Tuning an antibody against an archaeal HEAT repeat protein

The target was an archaeal HEAT repeat domain-containing protein, possibly just one domain of it: MADSLDGVLDLGLPSGRKALQFLKRAYSAGVDNMVNHYITDKILAESGHSFQIGSSDPHMRKIASWLLSEHLERVGYLIPRLWKRNGREDMKLVGLLIANIEGDPWGRLLKLLRKTETMEVVLEIAEEIKRGGRNIPSAEYLLSWTNSKITHQAVMLIASLSMKPELRELVTAAPGGGELFERIRSRALQG

The starting design was an antibody Fv: VH: QVQLKQSGAELMKPGASVKISCKATGYTFTDHVMEWVKQRPGHGLEWIGEIDPEENIINYNEKFKGKATLTADTSSNTAYMQLSSLTSEDSAVYYCARAWGDTPDTPYSGAFDFWGQGTSVTVSS VL: DIQLTQSPASLSASVGETVTITCRASGNIAGILAWYQQKQGKSPQLLVYNANILEDGVPSRFSGSGSGTQYSLKINSLQPEDFGNYYCQHDVNNVTTFGGGTKLELK

The predicted pose of the binder on its target:
Amino acid sequence: MADSLDGVLDLGLPSGRKALQFLKRAYSAGVDNMVNHYITDKILAESGHSFQIGSSDPHMRKIASWLLSEHLERVGYLIPRLWKRNGREDMKLVGLLIANIEGDPWGRLLKLLRKTETMEVVLEIAEEIKRGGRNIPSAEYLLSWTNSKITHQAVMLIASLSMKPELRELVTAAPGGGELFERIRSRALQG
Amino acid sequence: QVQLKQSGAELMKPGASVKISCKATGYTFTDHVMEWVKQRPGHGLEWIGEIDPEENIINYNEKFKGKATLTADTSSNTAYMQLSSLTSEDSAVYYCARAWGDTPDTPYSGAFDFWGQGTSVTVSS
Amino acid sequence: DIQLTQSPASLSASVGETVTITCRASGNIAGILAWYQQKQGKSPQLLVYNANILEDGVPSRFSGSGSGTQYSLKINSLQPEDFGNYYCQHDVNNVTTFGGGTKLELK
């Protein structure tokens, strides 16, 4: 990989599906990931993502900032397609975008989760939305998302980020998850 | 195997229109952008435009706006280019080509990995 | 917009020689450059993409290099089947441009 992130971004975002390919190139700008290919394949087999390049947090935030400042009109097109592609960096980027566009970030996140998703990604995105200053939703709002196991588990993760006692029942009621999920639930109920 | 099969040679009169087809097989047609290229003898390769057949998003080389019209039919996996108001300058071989699609292991390249066999258009005087 | 200038326009060489063809961009293309071979009467075929990655099935005697605005295609130990035309190409912001081509002829 010969060119910097700034050099790649200066080329401009292509229209249509080429934007997704372009963003994947941007994820790896200035990084030679061929040396780590075997390790990446093992991580992918365990995580379920279509790829994981290992782009740093500042690198991903720079890409998100560029999209928000220069290509805001394209973000609505990108979010569902990045999610469907299911790269680890795609999901990081979706979280950064959702947290910073107009409208309801919680609804956007929960609508994306109609299929099988990893809970680590859900928590990461929820924390980013909160970091962006968006209030954890009301108990009534979150309750409206408890009709499926996946969204109900996501509701638990979102509720766990709040100290408000009225959300504790949502934390308790969610369907069981793996070790990380149950550790988060236990920790939330202690406070 | 990926294959792009173009329609046959055309002998046309000035002022007429012609429509060239490009039938795709061996891959998911809607996963890739289709490109169109002109080649006149002695002039090399000249990009005409591209179409995303899933979204019907079309980009033209400014030189070819008004001359070429790109379409795609996802039910037959066929892309089309119509050339209007033909002149002798439109006499050329025209290629369709597939742009790299979105795959988990392939970064953006901008490259055209498979090409049709070409369609010769000759505009008589 | 960005133009590609290939040199030389034509080149004569013998089987077994090593040749280099260059492609200069009028502005930064960040390594998004492809090379194609076109033999007489045939469609172009992709040789190299992203400046230096060989397409599957292309012999290892072909190599690409470069970054920024300056790029090269090198052919080691020319074979009879390598004679023909070579083109560079970029696709930046939904605009594709080809270089003017290099004709490689048997001396």

Every structure and outcome here is a computer prediction, not a lab measurement. Residues are numbered sequentially along each chain, rather than by an antibody scheme.

The Fv sat on a basic, largely helical patch. Heavy-chain Asp52 and Glu54 formed salt bridges with target Arg17, while heavy-chain Glu35 and Glu50 and light-chain Asp91 paired with target Lys18. Heavy-chain Glu55 reached target Tyr77 and Arg81. The CDR-H3 loop lay along target Gln21, Lys24 and Arg25, and the light chain covered target Leu11, Pro14 and Ser15. Each candidate was made from the template, meaning the best design so far, and compared with it.

1. For heavy-chain D52Y + Y108F with light-chain D91S + N94M, the prediction was a steep decline from the template. No reliable pose emerged. The swaps removed the charges facing target Arg17 and Lys18, along with the amide of light-chain Asn94, which had hydrogen-bonded to target Ser15. Those losses plausibly outweighed the missing hydroxyl at heavy-chain 108, though none was tested alone.

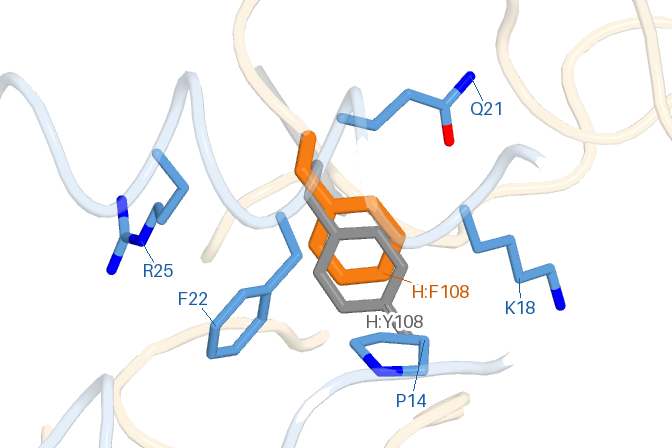
Heavy-chain Y108F near target Lys18, Gln21 and Phe22, with the old side chain gray, the new one orange and target residues blue. Throughout, dashed lines are the polar contacts of just the one model drawn; only those that persist from model to model count as bonds in the text.

2. Against the target, heavy-chain W100Y with light-chain V92Y was predicted to perform worse than the template. Heavy-chain Trp100 had made a backbone hydrogen bond to target Gln21, and light-chain Val92 had rested against target Leu11. A tyrosine may have crowded that small hydrophobic contact, but the candidate could not be placed with confidence.

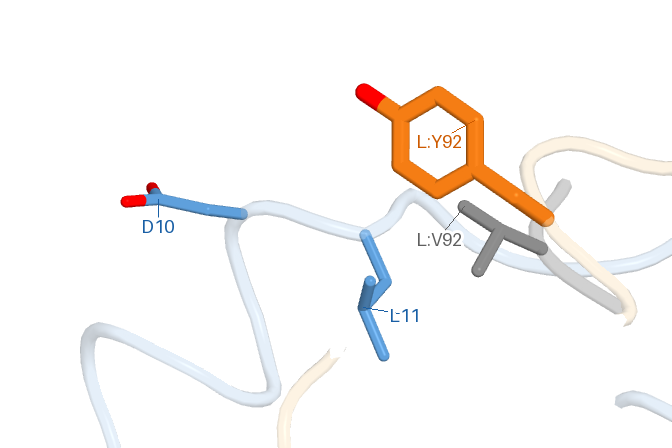
Light-chain V92Y beside target Asp10 and Leu11.

3. With heavy-chain I57T + G101Y, predicted binding improved. Position 57 gave up its faint contact with target Ser15 and Gly16. Heavy-chain Tyr101 made a backbone hydrogen bond to target Gln21, as Trp100 beside it lost its own. Heavy-chain Glu54 and Glu55 also settled against target Arg17, although heavy-chain Asp31 lost its bond there. The gain may have come from this broader adjustment, and both swaps entered the template.

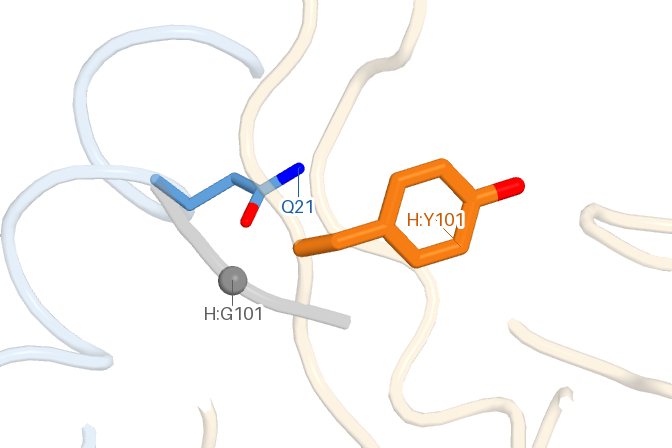
Heavy-chain G101Y next to target Gln21.

4. Versus the template, heavy-chain D31N + P107A was probably an equally good binder. Position 31 had only grazed target Arg17, so its charge seemed to matter little. Alanine at 107 still leaned on target Arg25, though the backbone hydrogen bond to target Gln21 disappeared. The template stayed as it was.

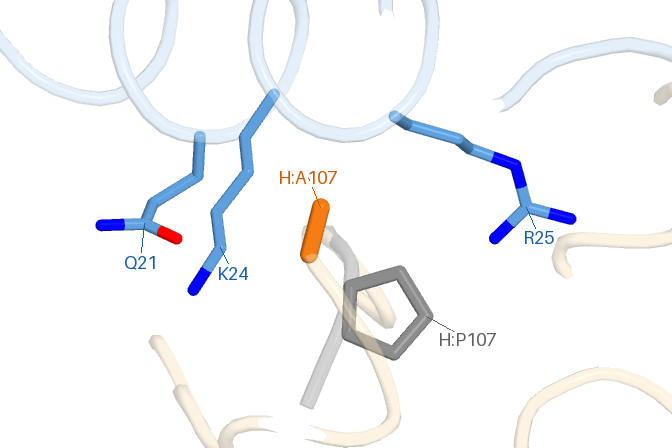
Heavy-chain P107A among target Gln21, Lys24 and Arg25.

5. The call for heavy-chain D31E + E54L + Y101K with light-chain N28F was that predicted binding went sharply down. Leucine could not replace the salt bridge from heavy-chain Glu54 to target Arg17, and lysine brought positive charge toward an already basic surface. Phenylalanine added bulk near target Gly7 and Leu11. With no dependable pose, these remained suspicions.

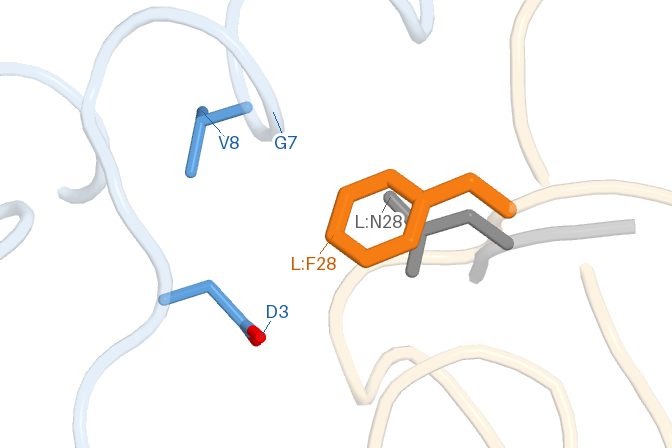
Light-chain N28F near target Asp3, Gly7 and Val8.

6. Predicted affinity after heavy-chain E50W + Y108F with light-chain A30K + I32W stood far below the template's. Heavy-chain Glu50 had paired with target Lys18, while light-chain Ala30 and Ile32 had fitted against target Leu11 and Arg25. The complex no longer modelled convincingly, perhaps because a salt bridge was sacrificed just as larger side chains entered close quarters.

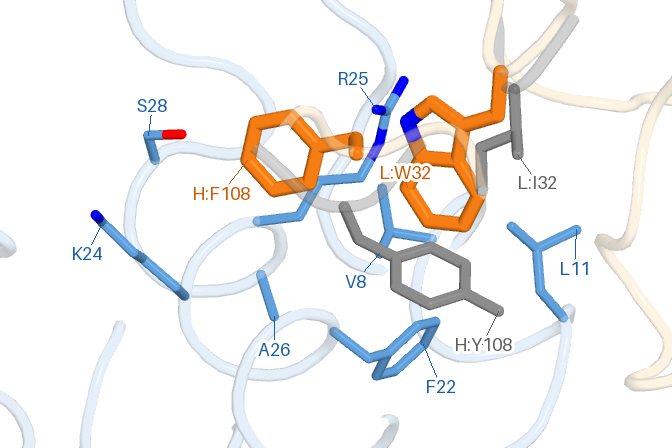
Heavy-chain Y108F and light-chain I32W, laid onto the earlier design's pose near target Leu11, Phe22 and Arg25.

7. For heavy-chain E55D + P107A, the forecast was a large drop from the template. Glutamate at 55 had hydrogen-bonded to target Tyr77 and formed a salt bridge with target Arg81, whereas aspartate merely brushed Tyr77. Heavy-chain Ala107 and Tyr108 also came away from target Arg25. Since P107A had been tolerated in candidate 4, the likelier cause was the aspartate, with the same charge but one carbon less reach.

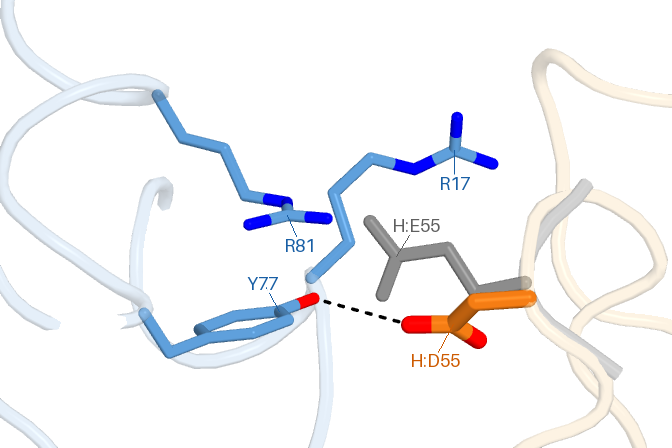
Heavy-chain E55D with target Arg17, Tyr77 and Arg81.

8. Against the target, heavy-chain E55N + P107I + Y108S with light-chain D91A was expected to perform much worse than the template. No trustworthy pose was found. The charges facing target Arg81 and Lys18 were gone. So was the ring of heavy-chain Tyr108, which had spread across target Pro14, Lys18, Gln21, Phe22 and Arg25, a surface serine could hardly cover.

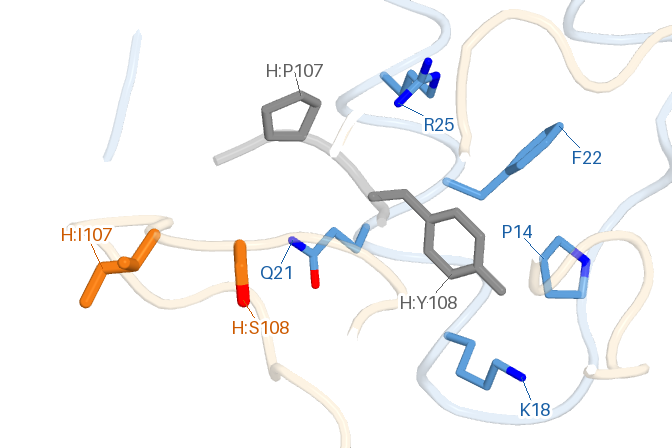
Heavy-chain Y108S and P107I, laid onto the earlier design's pose near target Gln21, Phe22 and Arg25.

9. With heavy-chain D52E + W100S + D102Q and light-chain A30N, predicted binding suffered badly. The swaps lengthened an acid paired with target Arg17, removed a ring lying against target Arg17, Lys18 and Gln21, and neutralized an acid near target Arg85. They also put a polar group beside target Leu11. The pose was too uncertain to show which mattered.

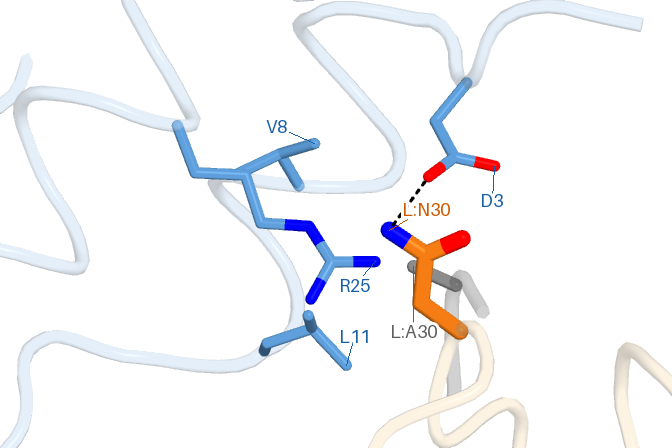
Light-chain A30N among target Asp3, Val8, Leu11 and Arg25.

10. Versus the template, heavy-chain D31N + D105T + P107A + S109T was probably the stronger binder. Threonine at 105 rested against target His37, where aspartate had found no lasting partner, and alanine at 107 touched target Lys24 as well as Arg25. Position 31 still only skimmed target Arg17, and 109 stayed out of contact. Because D31N + P107A had been neutral, one or both threonines probably made the difference. All four swaps were carried forward.

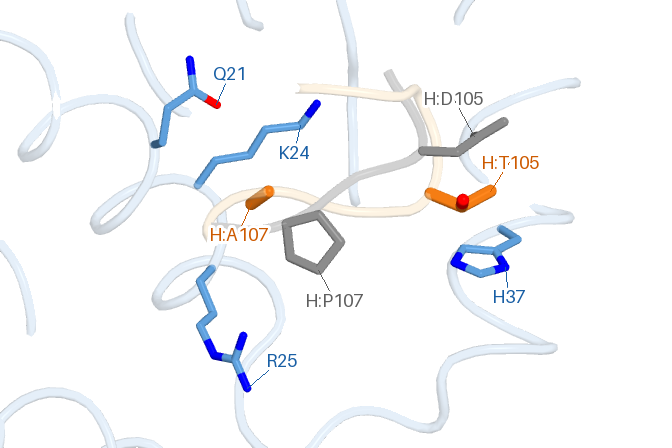
Heavy-chain P107A and D105T with target Gln21, Lys24, Arg25 and His37.

11. The call for heavy-chain Y101G with light-chain I53T was that predicted binding went down. Neither old residue had held a steady contact in this template, and the glycine only grazed target Gln21. Contacts around target Arg17 and Lys18 were reshuffled, with both gains and losses, and did not explain the decline.

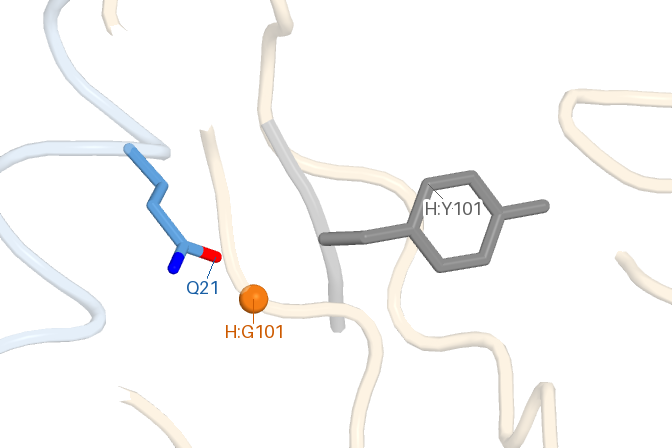
Heavy-chain Y101G beside target Gln21.

12. Predicted affinity after heavy-chain T106I with light-chain D91R stood far below the template's. Heavy-chain Thr106 had been only marginally in touch with target Lys24, but light-chain Asp91 had formed a salt bridge with target Lys18. Putting a positive charge opposite that lysine was the more obvious suspect, though there was no credible pose to check.

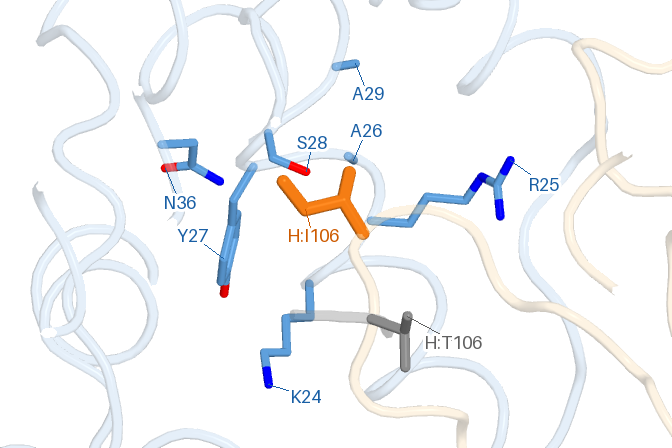
Heavy-chain T106I, laid onto the earlier design's pose near target Lys24, Arg25 and Ser28.

13. For heavy-chain W100L + A107P, the prediction was a marked fall from the template. Tryptophan had lain against target Arg17, Lys18 and Gln21, while leucine scarcely reached Gln21. Proline kept the contact with target Arg25 but lost Lys24. Heavy-chain Glu54 gained a salt bridge to target Arg17, evidently not enough, and the two swaps' effects could not be separated.

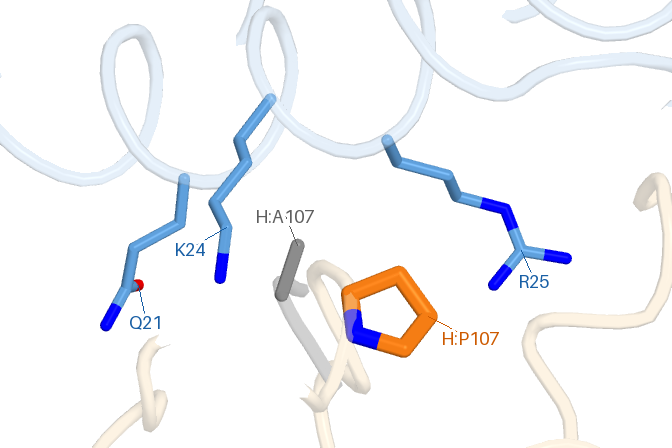
Heavy-chain A107P near target Gln21, Lys24 and Arg25.

14. Against the target, heavy-chain P104Y with light-chain A30Y was predicted to perform far worse than the template. Heavy-chain Pro104 had only brushed target Lys24, whereas light-chain Ala30 had nestled among target Asp3, Val8 and Leu11. The candidate had no convincing pose. A tyrosine may not have fitted that niche, or losing the proline may have altered CDR-H3.

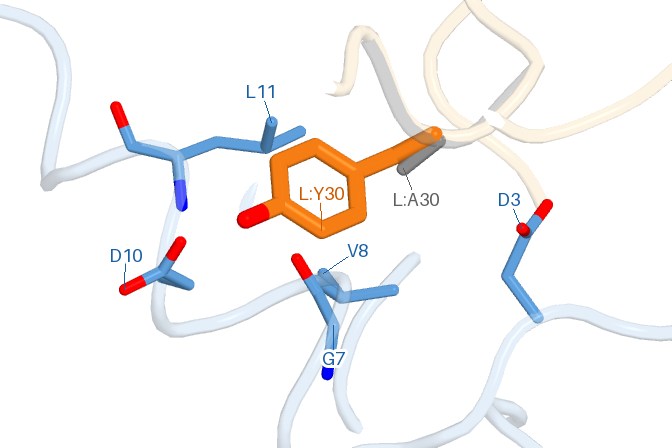
Light-chain A30Y, laid onto the earlier design's pose near target Asp3, Val8 and Leu11.

15. With heavy-chain E55D + A107P, predicted binding suffered heavily. The swaps shortened the acid that had reached target Tyr77 and Arg81 and replaced the alanine lying against target Lys24 and Arg25. No reliable pose resulted. E55D had now accompanied large losses with either residue at 107, strengthening the case that length mattered at 55.

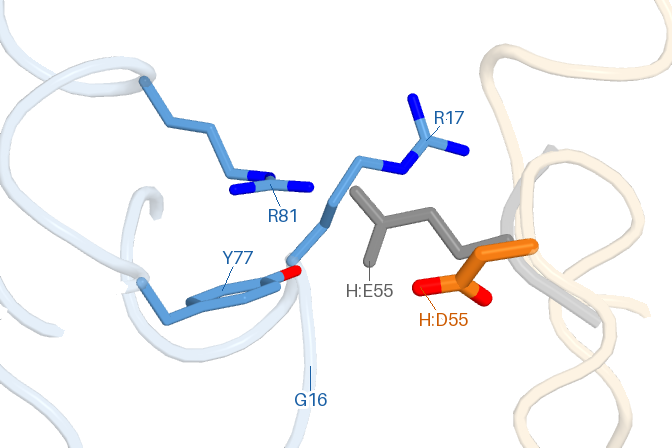
Heavy-chain E55D, laid onto the earlier design's pose near target Arg17, Tyr77 and Arg81.

16. Versus the template, heavy-chain W100M + Y101G was probably the stronger binder. Methionine kept none of the tryptophan's contacts, and glycine just skimmed target Gln21. Elsewhere, heavy-chain Asn31 gained a backbone hydrogen bond to target Arg17, heavy-chain Val33 met the same arginine, and heavy-chain Glu35 paired with target Lys18, while heavy-chain Glu50, Glu54 and Glu55 lost some packing. Candidate 11 had shifted similarly yet declined, so the contacts did not fully explain the gain. Both swaps were kept.

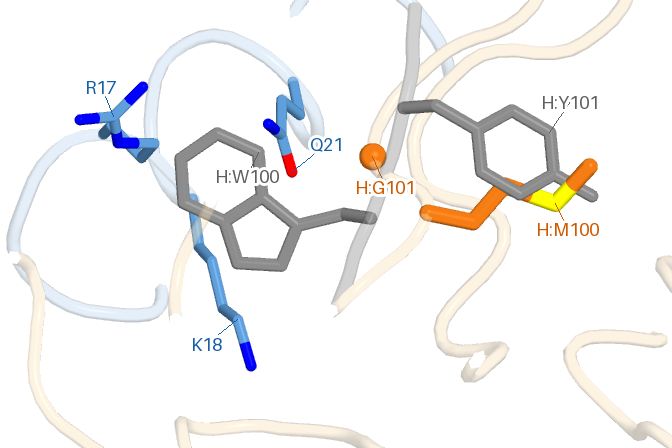
Heavy-chain W100M and Y101G with target Arg17, Lys18 and Gln21.

Candidate 16 was the best design overall, with a confidently modelled interface and far better predicted binding than the start. It carried heavy-chain D31N + I57T + W100M + D105T + P107A + S109T, with glycine restored at 101 and the light chain unchanged.

Its sequence was: VH: QVQLKQSGAELMKPGASVKISCKATGYTFTNHVMEWVKQRPGHGLEWIGEIDPEENTINYNEKFKGKATLTADTSSNTAYMQLSSLTSEDSAVYYCARAMGDTPTTAYTGAFDFWGQGTSVTVSS VL: DIQLTQSPASLSASVGETVTITCRASGNIAGILAWYQQKQGKSPQLLVYNANILEDGVPSRFSGSGSGTQYSLKINSLQPEDFGNYYCQHDVNNVTTFGGGTKLELK

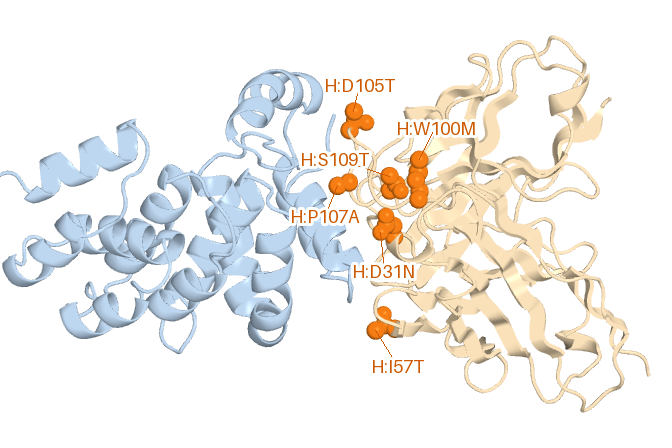
The final complex, with the target pale blue, the binder pale orange and side chains that differ from the start as orange spheres.

For this target, the predictions favored acids around its basic residues: heavy-chain Asp52 and Glu54 for target Arg17, and heavy-chain Glu35 and Glu50 with light-chain Asp91 for target Lys18. At heavy-chain 55 they favored glutamate, long enough to reach target Tyr77 and Arg81.

Around those charges, the favored design kept a broad aromatic, heavy-chain Tyr108, across target Gln21, Phe22 and Arg25. Compact light-chain Ala30 and Val92 sat against target Leu11, and light-chain Asn94 and Asn50 hydrogen-bonded to target Ser15 and Arg25, respectively. CDR-H3 offered room for change, with methionine at 100, alanine at 107 and threonines at 105 and 109, though the gains came in combinations and the contact with target His37 was not among the final design's main ones.

The predictions argued against removing or reversing the salt-bridging acids, shortening heavy-chain Glu55, and adding bulk near target Leu11. Since every candidate combined swaps, these warnings are patterns across candidates rather than verdicts on single residues.